# Recognizing a mixed polar and nonpolar surface on ResA

The site on the thiol-disulfide oxidoreductase ResA from Poriferisphaera corsica posed a problem of mixed chemistry. Aliphatic and aromatic groups lay among arginines and carboxylates, so a binder had to cover nonpolar surface while accommodating charges of both signs. All structures and outcomes described here were predicted by computation and remain unverified by experiment.

Target sequence: MLIVLVAFAGCARQAPGFSAPMLRAGEVDREGRLVNDDEFVLSENRGKYVLVFFWMADSHLCRVQAGWVQRAWERFGGRDDFTVIGLSLDDNPSETIRFTEAAGMSFPQAYLGKWEFDQVRPAYGTRGVPAVFLVNPEGKIVGVNLRDGEILDVVTEQLKVGKK

Starting binder, a 91-residue minibinder: MSEEELEELTKKYKKLKKLYDEFQKIVDETLKTKGKKYGITEDQFLNILRLVQKKHPEYYISLDDIEDPNFEEKFKKNQDKILKLALKEIE

In silico complex, binder last:
């Protein structure tokens, strides 16, 4: 896999910062509002690789990529130096919760909110969803628009290279 | 999901992704000719397409049908209907 070429020359782009409310089952009220104040904050995850997954529940293409992201989570999610964050652009958090439960997606989720108000996805330069990025422990993007088995391959390679 | 199931789904995804990439080219050409006229950005138009898709679930194409010999023609026909509806929204 050739993704490492994106980071050569020490010019890897700093990942745009973000924070978003965490989504957990049972933490959404009957109106679809989040009832917790726990947030995922990218800058608080320095020292870890972060696999960032922009997605929506009603997208066929997102379902496939979610499967590969789930595989990365199953293999590496127990590590102290790796995590995953699904960034949901669904119209309401209840759509996201229902889909993750039905699909058996167990990696952490945060809610970005409706597409038309979201500023995070455009800052990452992606046209749409699905979009998958890998951010290294220094906060730099080392995987851009990863797809399919590339998701697992790149995470595997980066975790081997990043070990000291 | 088993790794075998994920690989099979990935195969179906590659066929679907090719069709969406072809549709995206049509969207790009449409924006070149009409985006400036109506003052609409790519991100705004992609959102209109998404909202039109949600309002018209009858144009949704199941991956279960991807082996149908008419799948590509049906996909293209349905996406063209979505595109035409989206264009009406900006006109």
């Amino acid at each position: 896999m050739l993704i490492v070429l994106v980071a050569f020359a020490g010019c890897a782009r700093q990942a745009p910062g973000f924070s978003a409310p965490m989504l957990r089952a049972g933490e959404v009220d009957r109106e679809g509002r989040l009832v917790n104040d726990d947030e995922f904050v990218l800058s608080e995850n320095r020292g870890k690789y972060v696999l960032v997954f922009f997605w929506m529940a009603d997208s066929h293409l997102c379902r496939v990529q979610a499967g590969w992201v789930q595989r990365a989570w199953e293999r590496f999610g127990g590590r102290d130096d790796f995590t995953v964050i699904g960034l949901s652009l669904d119209d309401n958090p209840s759509e996201t919760i229902r889909f993750t439960e039905a699909a058996g997606m167990s990696f952490p989720q945060a809610y970005l909110g409706k597409w038309e108000f979201d500023q995070v996805r455009p800052a990452y330069g992606t046209r749409g969803v699905p979009a998958v990025f890998l951010v290294n422990p220094e906060g730099k993007i080392v995987g851009v628009n990863l797809r399919d088995g590339e998701i697992l391959d790149v995470v595997t390679e980066q975790l081997k290279v990043g070990k000291k | 999901m088993s790794e075998e199931e994920l690989e099979e789904l990935t195969k179906k995804y590659k066929k679907l992704k090719k069709l969406y990439d072809e549709f995206q080219k049509i969207v790009d050409e449409t924006l070149k000719t009409k985006g400036k006229k109506y003052g609409i950005t790519e991100d705004q138009f992609l959102n209109i397409l998404r909202l039109v898709q949600k309002k018209h679930p009858e144009y949704y194409i199941s991956l279960d049908d991807i082996e149908d010999p008419n799948f590509e023609e049906k996909f293209k026909k349905n996406q063209d209907k979505i595109l035409k509806l989206a264009l009406k929204e900006i006109e």

Each trial compared a single replacement with the incumbent, the best design up to that point.

## Trial 1: p.Ile61Leu

The binder's loop residue Ile61 only grazed target His60. In our computational screen, p.Ile61Leu was predicted to leave binding essentially unchanged, and was not kept. A backbone hydrogen bond to His60 appeared, apparently without net benefit.

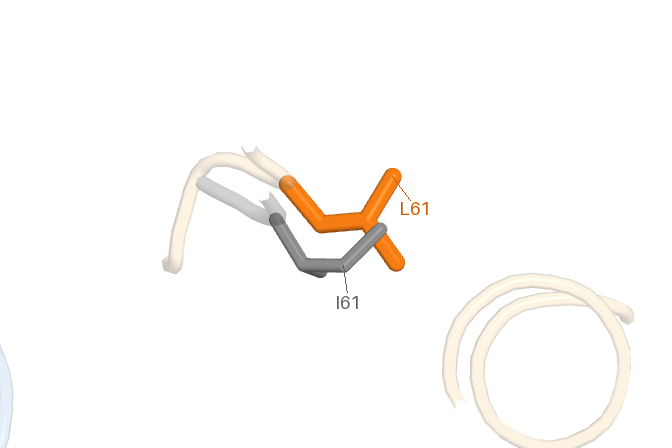
The p.Ile61Leu site, with old side chain gray and new orange; target residues, blue in close-ups, are too distant to appear. Only one of the repeated predictions is pictured each time, with dashes for its possible hydrogen bonds; the text counts only contacts that most of the models share.

## Trial 2: p.Tyr13Asp

Binder Tyr13, in helix 1, lay against target Leu61, Val64 and Asp148. The p.Tyr13Asp replacement was predicted to be highly unfavorable for binding and was discarded. No reliable complex emerged. A short carboxylate would probably leave the nonpolar residues uncovered and could repel Asp148.

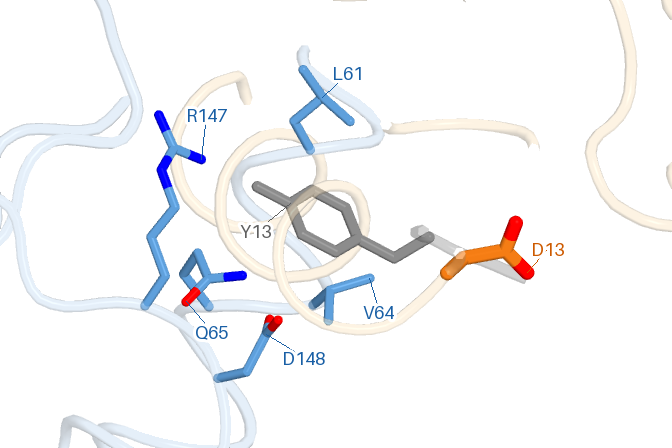
The p.Tyr13Asp variant laid onto the incumbent's pose, with target Leu61, Val64, Arg147 and Asp148.

## Trial 3: p.Ile61His

Histidine next replaced binder Ile61, at the fringe of target His60. Per the model, p.Ile61His probably did little to affinity, and isoleucine stayed. The histidine contact was equally marginal, while binder Lys54 lost its salt bridge to target Glu95. Side-chain identity seemed to matter little here.

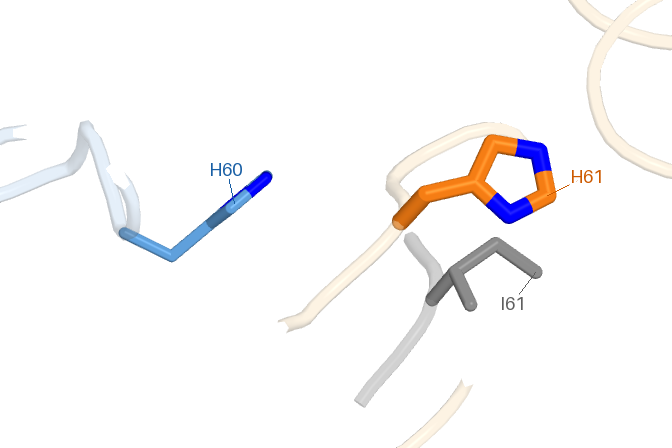
The p.Ile61His site with target His60.

## Trial 4: p.Glu42Leu

Binder Glu42, in helix 2, packed against target Arg127 and formed a salt bridge with it. The screen predicted similar binding for p.Glu42Leu, which was not adopted. Leucine kept the packing without the bridge, and binder Arg50 lost its pairing with target Glu116. Nonpolar contact with Arg127 may have sufficed, since binder Asp28 also offered it a countercharge.

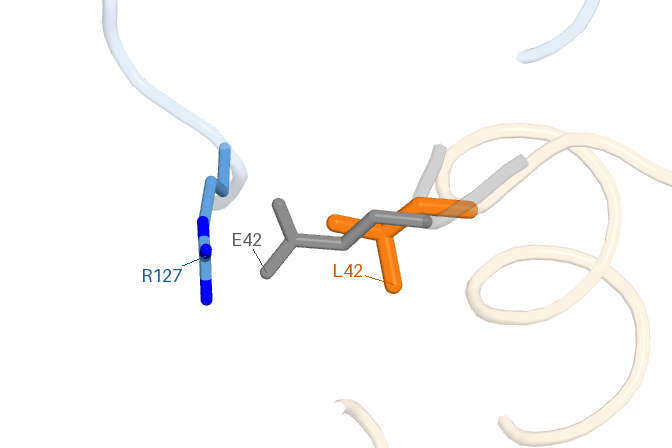
The p.Glu42Leu site with target Arg127.

## Trial 5: p.Gln24His

Binder Gln24 rested against target Arg127 from helix 1. The p.Gln24His replacement was computed to be neutral for binding, leaving the incumbent in place. Histidine packed there too, suggesting that either polar side chain could serve.

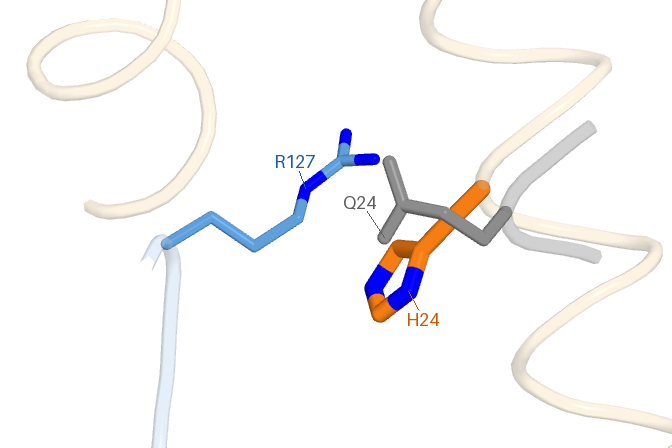
The p.Gln24His site with target Arg127.

## Trial 6: p.Tyr13Trp

Tryptophan replaced binder Tyr13, which contacted target Leu61, Val64 and Asp148. Per the model, p.Tyr13Trp probably lowered affinity, so tyrosine remained. The indole touched Leu61 and Val64 but not Asp148, and binder Leu6 lost contact with target Arg71. The larger ring may have disturbed the seating of helix 1.

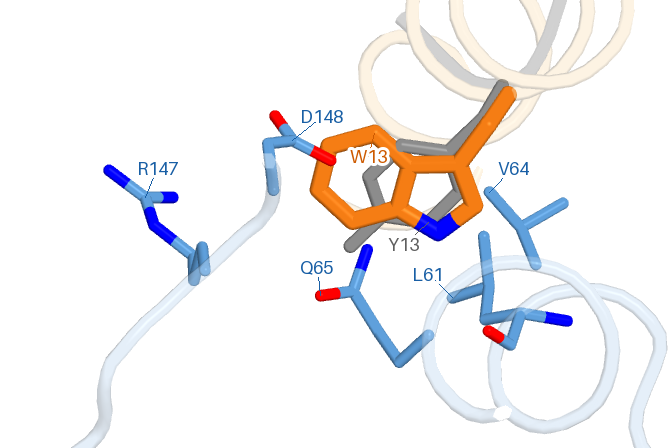
The p.Tyr13Trp site with target Leu61, Val64, Arg147 and Asp148.

## Trial 7: p.Asp43Glu

Binder Asp43, in helix 2, formed a salt bridge with target Arg121. In our computational screen, p.Asp43Glu was predicted to strengthen binding, and the variant became the incumbent. Glutamate kept the bridge and added packing on target Pro122, plausibly through its extra methylene group.

Other shifts may have contributed. Binder Asn47 exchanged packing on target Trp115 for a hydrogen bond, and binder Glu7 met target Trp68. Binder Arg50 lost its bridges to target Asp91 and Glu116, while binder Lys54 gained one to Glu116.

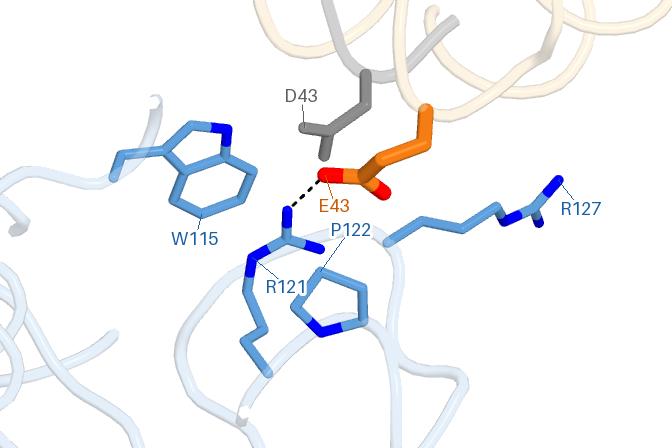
The p.Asp43Glu site with target Trp115, Arg121, Pro122 and Arg127.

## Trial 8: p.Lys17Glu

Binder Lys17, in helix 1, packed on target Leu61 and Arg147, close to the latter's positive charge. The p.Lys17Glu replacement was predicted to favor binding and was carried forward. Glutamate preserved the packing and bridged to Arg147, although it lay near target Asp148. Binder Lys14 and Asp21 also gained bridges, to Asp148 and Arg147 respectively. This network of paired charges probably accounted for the improvement.

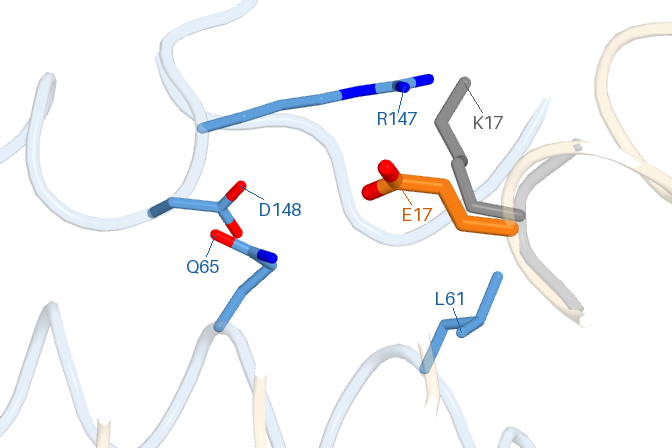
The p.Lys17Glu site with target Leu61, Gln65, Arg147 and Asp148.

## Trial 9: p.Glu17Arg

Arginine then replaced binder Glu17, which touched target Leu61 and paired with Arg147 beside Asp148. Per the model, p.Glu17Arg probably did not alter affinity appreciably, and glutamate stayed. Arginine kept the packing and bridged to Asp148 despite nearing Arg147, while binder Lys14 lost its own bridge to Asp148. Either sign of charge thus seemed acceptable if it found a partner, as the original lysine had not.

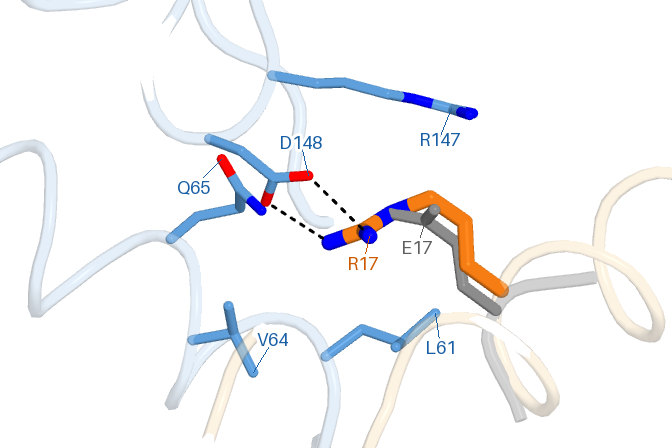
The p.Glu17Arg site with target Leu61, Val64, Arg147 and Asp148.

## Trial 10: p.Asn47Tyr

Binder Asn47, in helix 2, hydrogen-bonded to target Trp115 and packed on Glu116. The screen predicted that p.Asn47Tyr would weaken binding, and it was rejected. Tyrosine retained the packing but lost the hydrogen bond, and binder Lys54 no longer paired with Glu116. The bulky ring probably could not reproduce the small amide's bonding geometry.

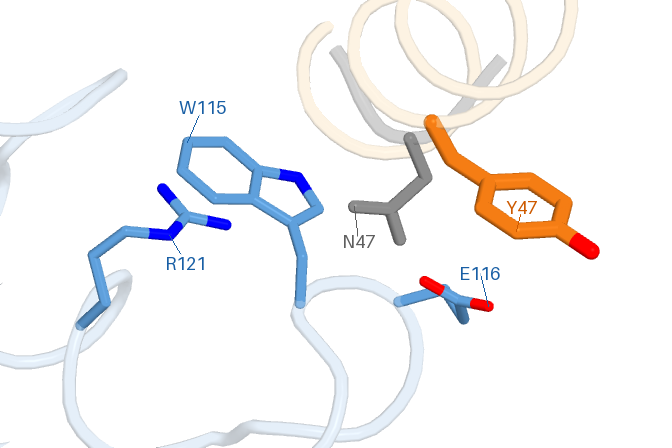
The p.Asn47Tyr site with target Trp115, Glu116 and Arg121.

## Trial 11: p.Leu6Tyr

Binder Leu6, early in helix 1, nestled against target Gly67 and Trp68. The p.Leu6Tyr replacement was computed to be strongly unfavorable for binding and was dropped. The complex could not be placed with confidence. Glycine lets a neighboring helix approach closely, and tyrosine may have been too large for that space.

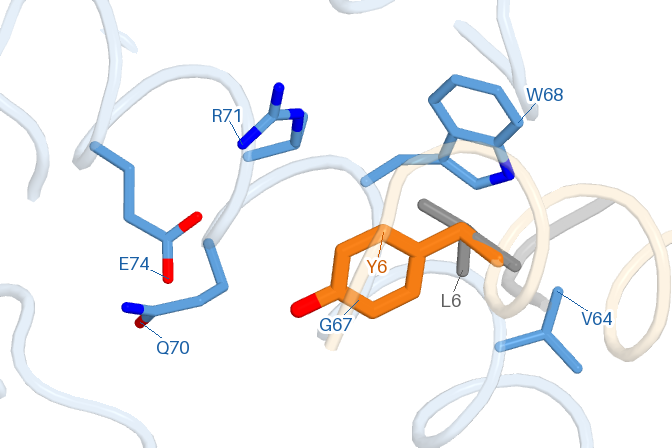
The p.Leu6Tyr site with target Val64, Gly67, Trp68 and Arg71.

## Trial 12: p.Ser62Thr

The binder's loop residue Ser62 had no persistent contact with the target. Per the model, p.Ser62Thr probably boosted affinity, and this variant became the incumbent. Threonine itself only brushed target His60, but binder Tyr13 gained packing on that histidine and the backbone of binder Ile61 hydrogen-bonded to it. The branched side chain may have steadied the loop. That hydrogen bond alone seemed an insufficient explanation, having also appeared with p.Ile61Leu.

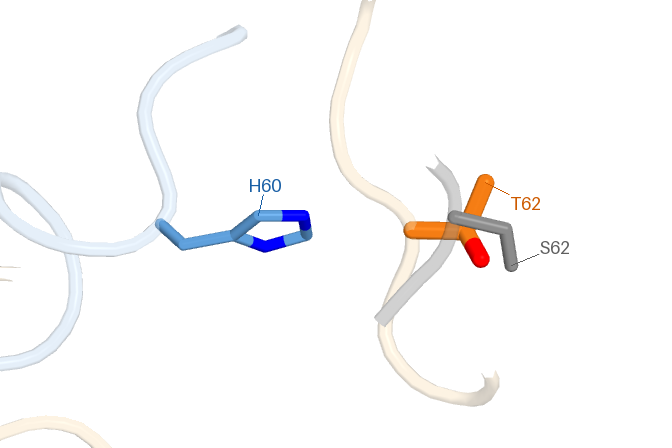
The p.Ser62Thr site with target His60.

## Trial 13: p.Tyr13Ile

Binder Tyr13 now lay against target His60 and Val64. In our computational screen, p.Tyr13Ile was predicted to weaken binding, and tyrosine was retained. Isoleucine touched target Leu61 and Val64 but missed His60, and binder Thr10 lost contact with Val64. Together with the aspartate and tryptophan results, this suggested that tyrosine's size and shape mattered beyond hydrophobicity alone.

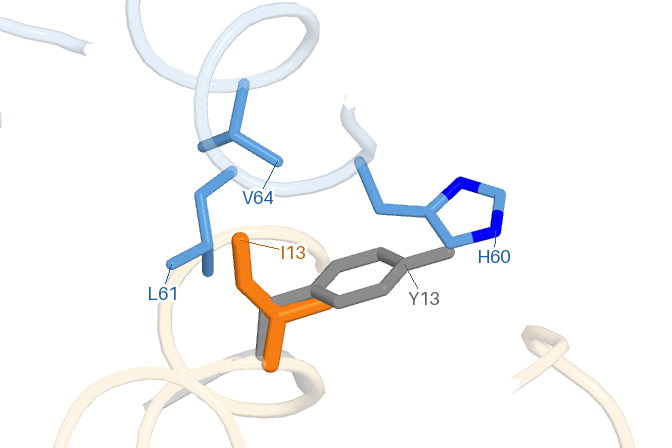
The p.Tyr13Ile site with target His60, Leu61 and Val64.

## Trial 14: p.Ile40Val

Binder Ile40 sat in a loop without lasting target contacts. The p.Ile40Val replacement was predicted to be neutral for binding and was not kept. Valine likewise made none, so the missing methyl group probably went unnoticed at the interface.

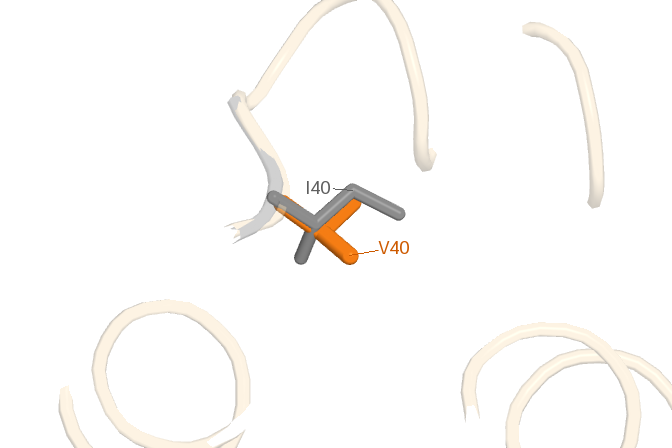
The p.Ile40Val site, with no target residue near enough to draw.

## Trial 15: p.Asn47Tyr

Tyrosine was tried at binder position 47 again, now alongside Thr62; Asn47 still hydrogen-bonded to target Trp115 and touched Glu116. Per the model, p.Asn47Tyr probably lowered affinity, and the incumbent stood. Only the Glu116 packing survived at this position, and binder Arg50 lost a bridge to target Asp58. The Trp115 hydrogen bond, lost on both occasions, was the likeliest common cause.

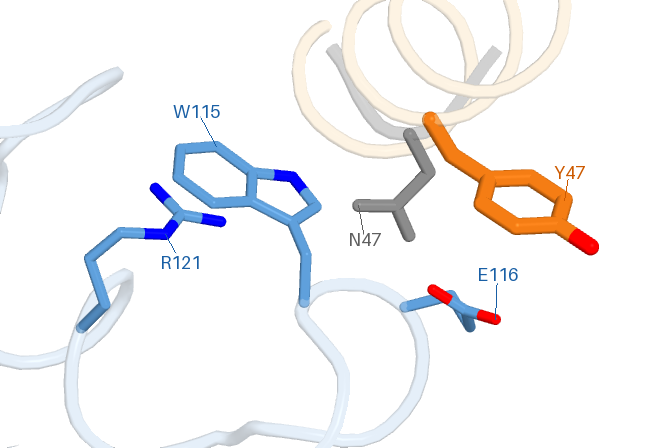
The p.Asn47Tyr site with target Trp115, Glu116 and Arg121.

## What ResA asked of a binder

The best design combined p.Asp43Glu, p.Lys17Glu and p.Ser62Thr. Its interface was modelled with confidence, and its predicted binding was far better than that of the starting binder.

Final sequence: MSEEELEELTKKYKKLEKLYDEFQKIVDETLKTKGKKYGITEEQFLNILRLVQKKHPEYYITLDDIEDPNFEEKFKKNQDKILKLALKEIE

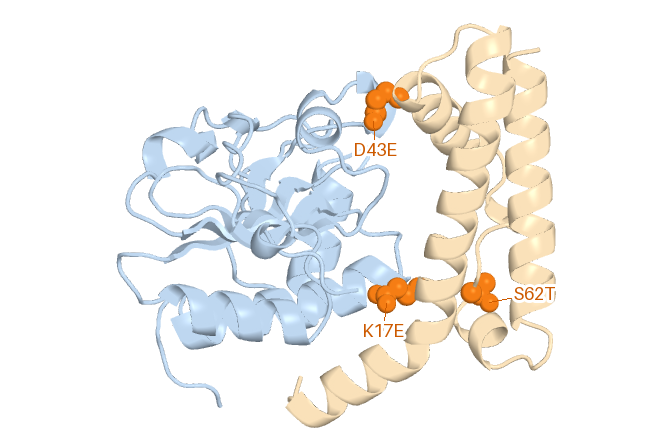
The final complex, with target pale blue, binder pale orange and the replaced side chains as orange spheres.

The predictions favored closely fitted packing along binder helix 1, with leucine at position 6 against target Gly67 and Trp68, and tyrosine at 13 against target His60 and Val64. Around this core they favored a partnered charge at binder position 17, glutamate at 43 reaching target Arg121 and Pro122, a small hydrogen-bonding amide at 47 for target Trp115, and threonine at 62 near target His60. Binder positions 24, 40, 42 and 61 tolerated the alternatives tried.

In the binder, the predictions argued against bulky tyrosine at 6 or 47, against aspartate, isoleucine or tryptophan at 13, and against a lysine at 17 left unpaired beside the target's Arg147.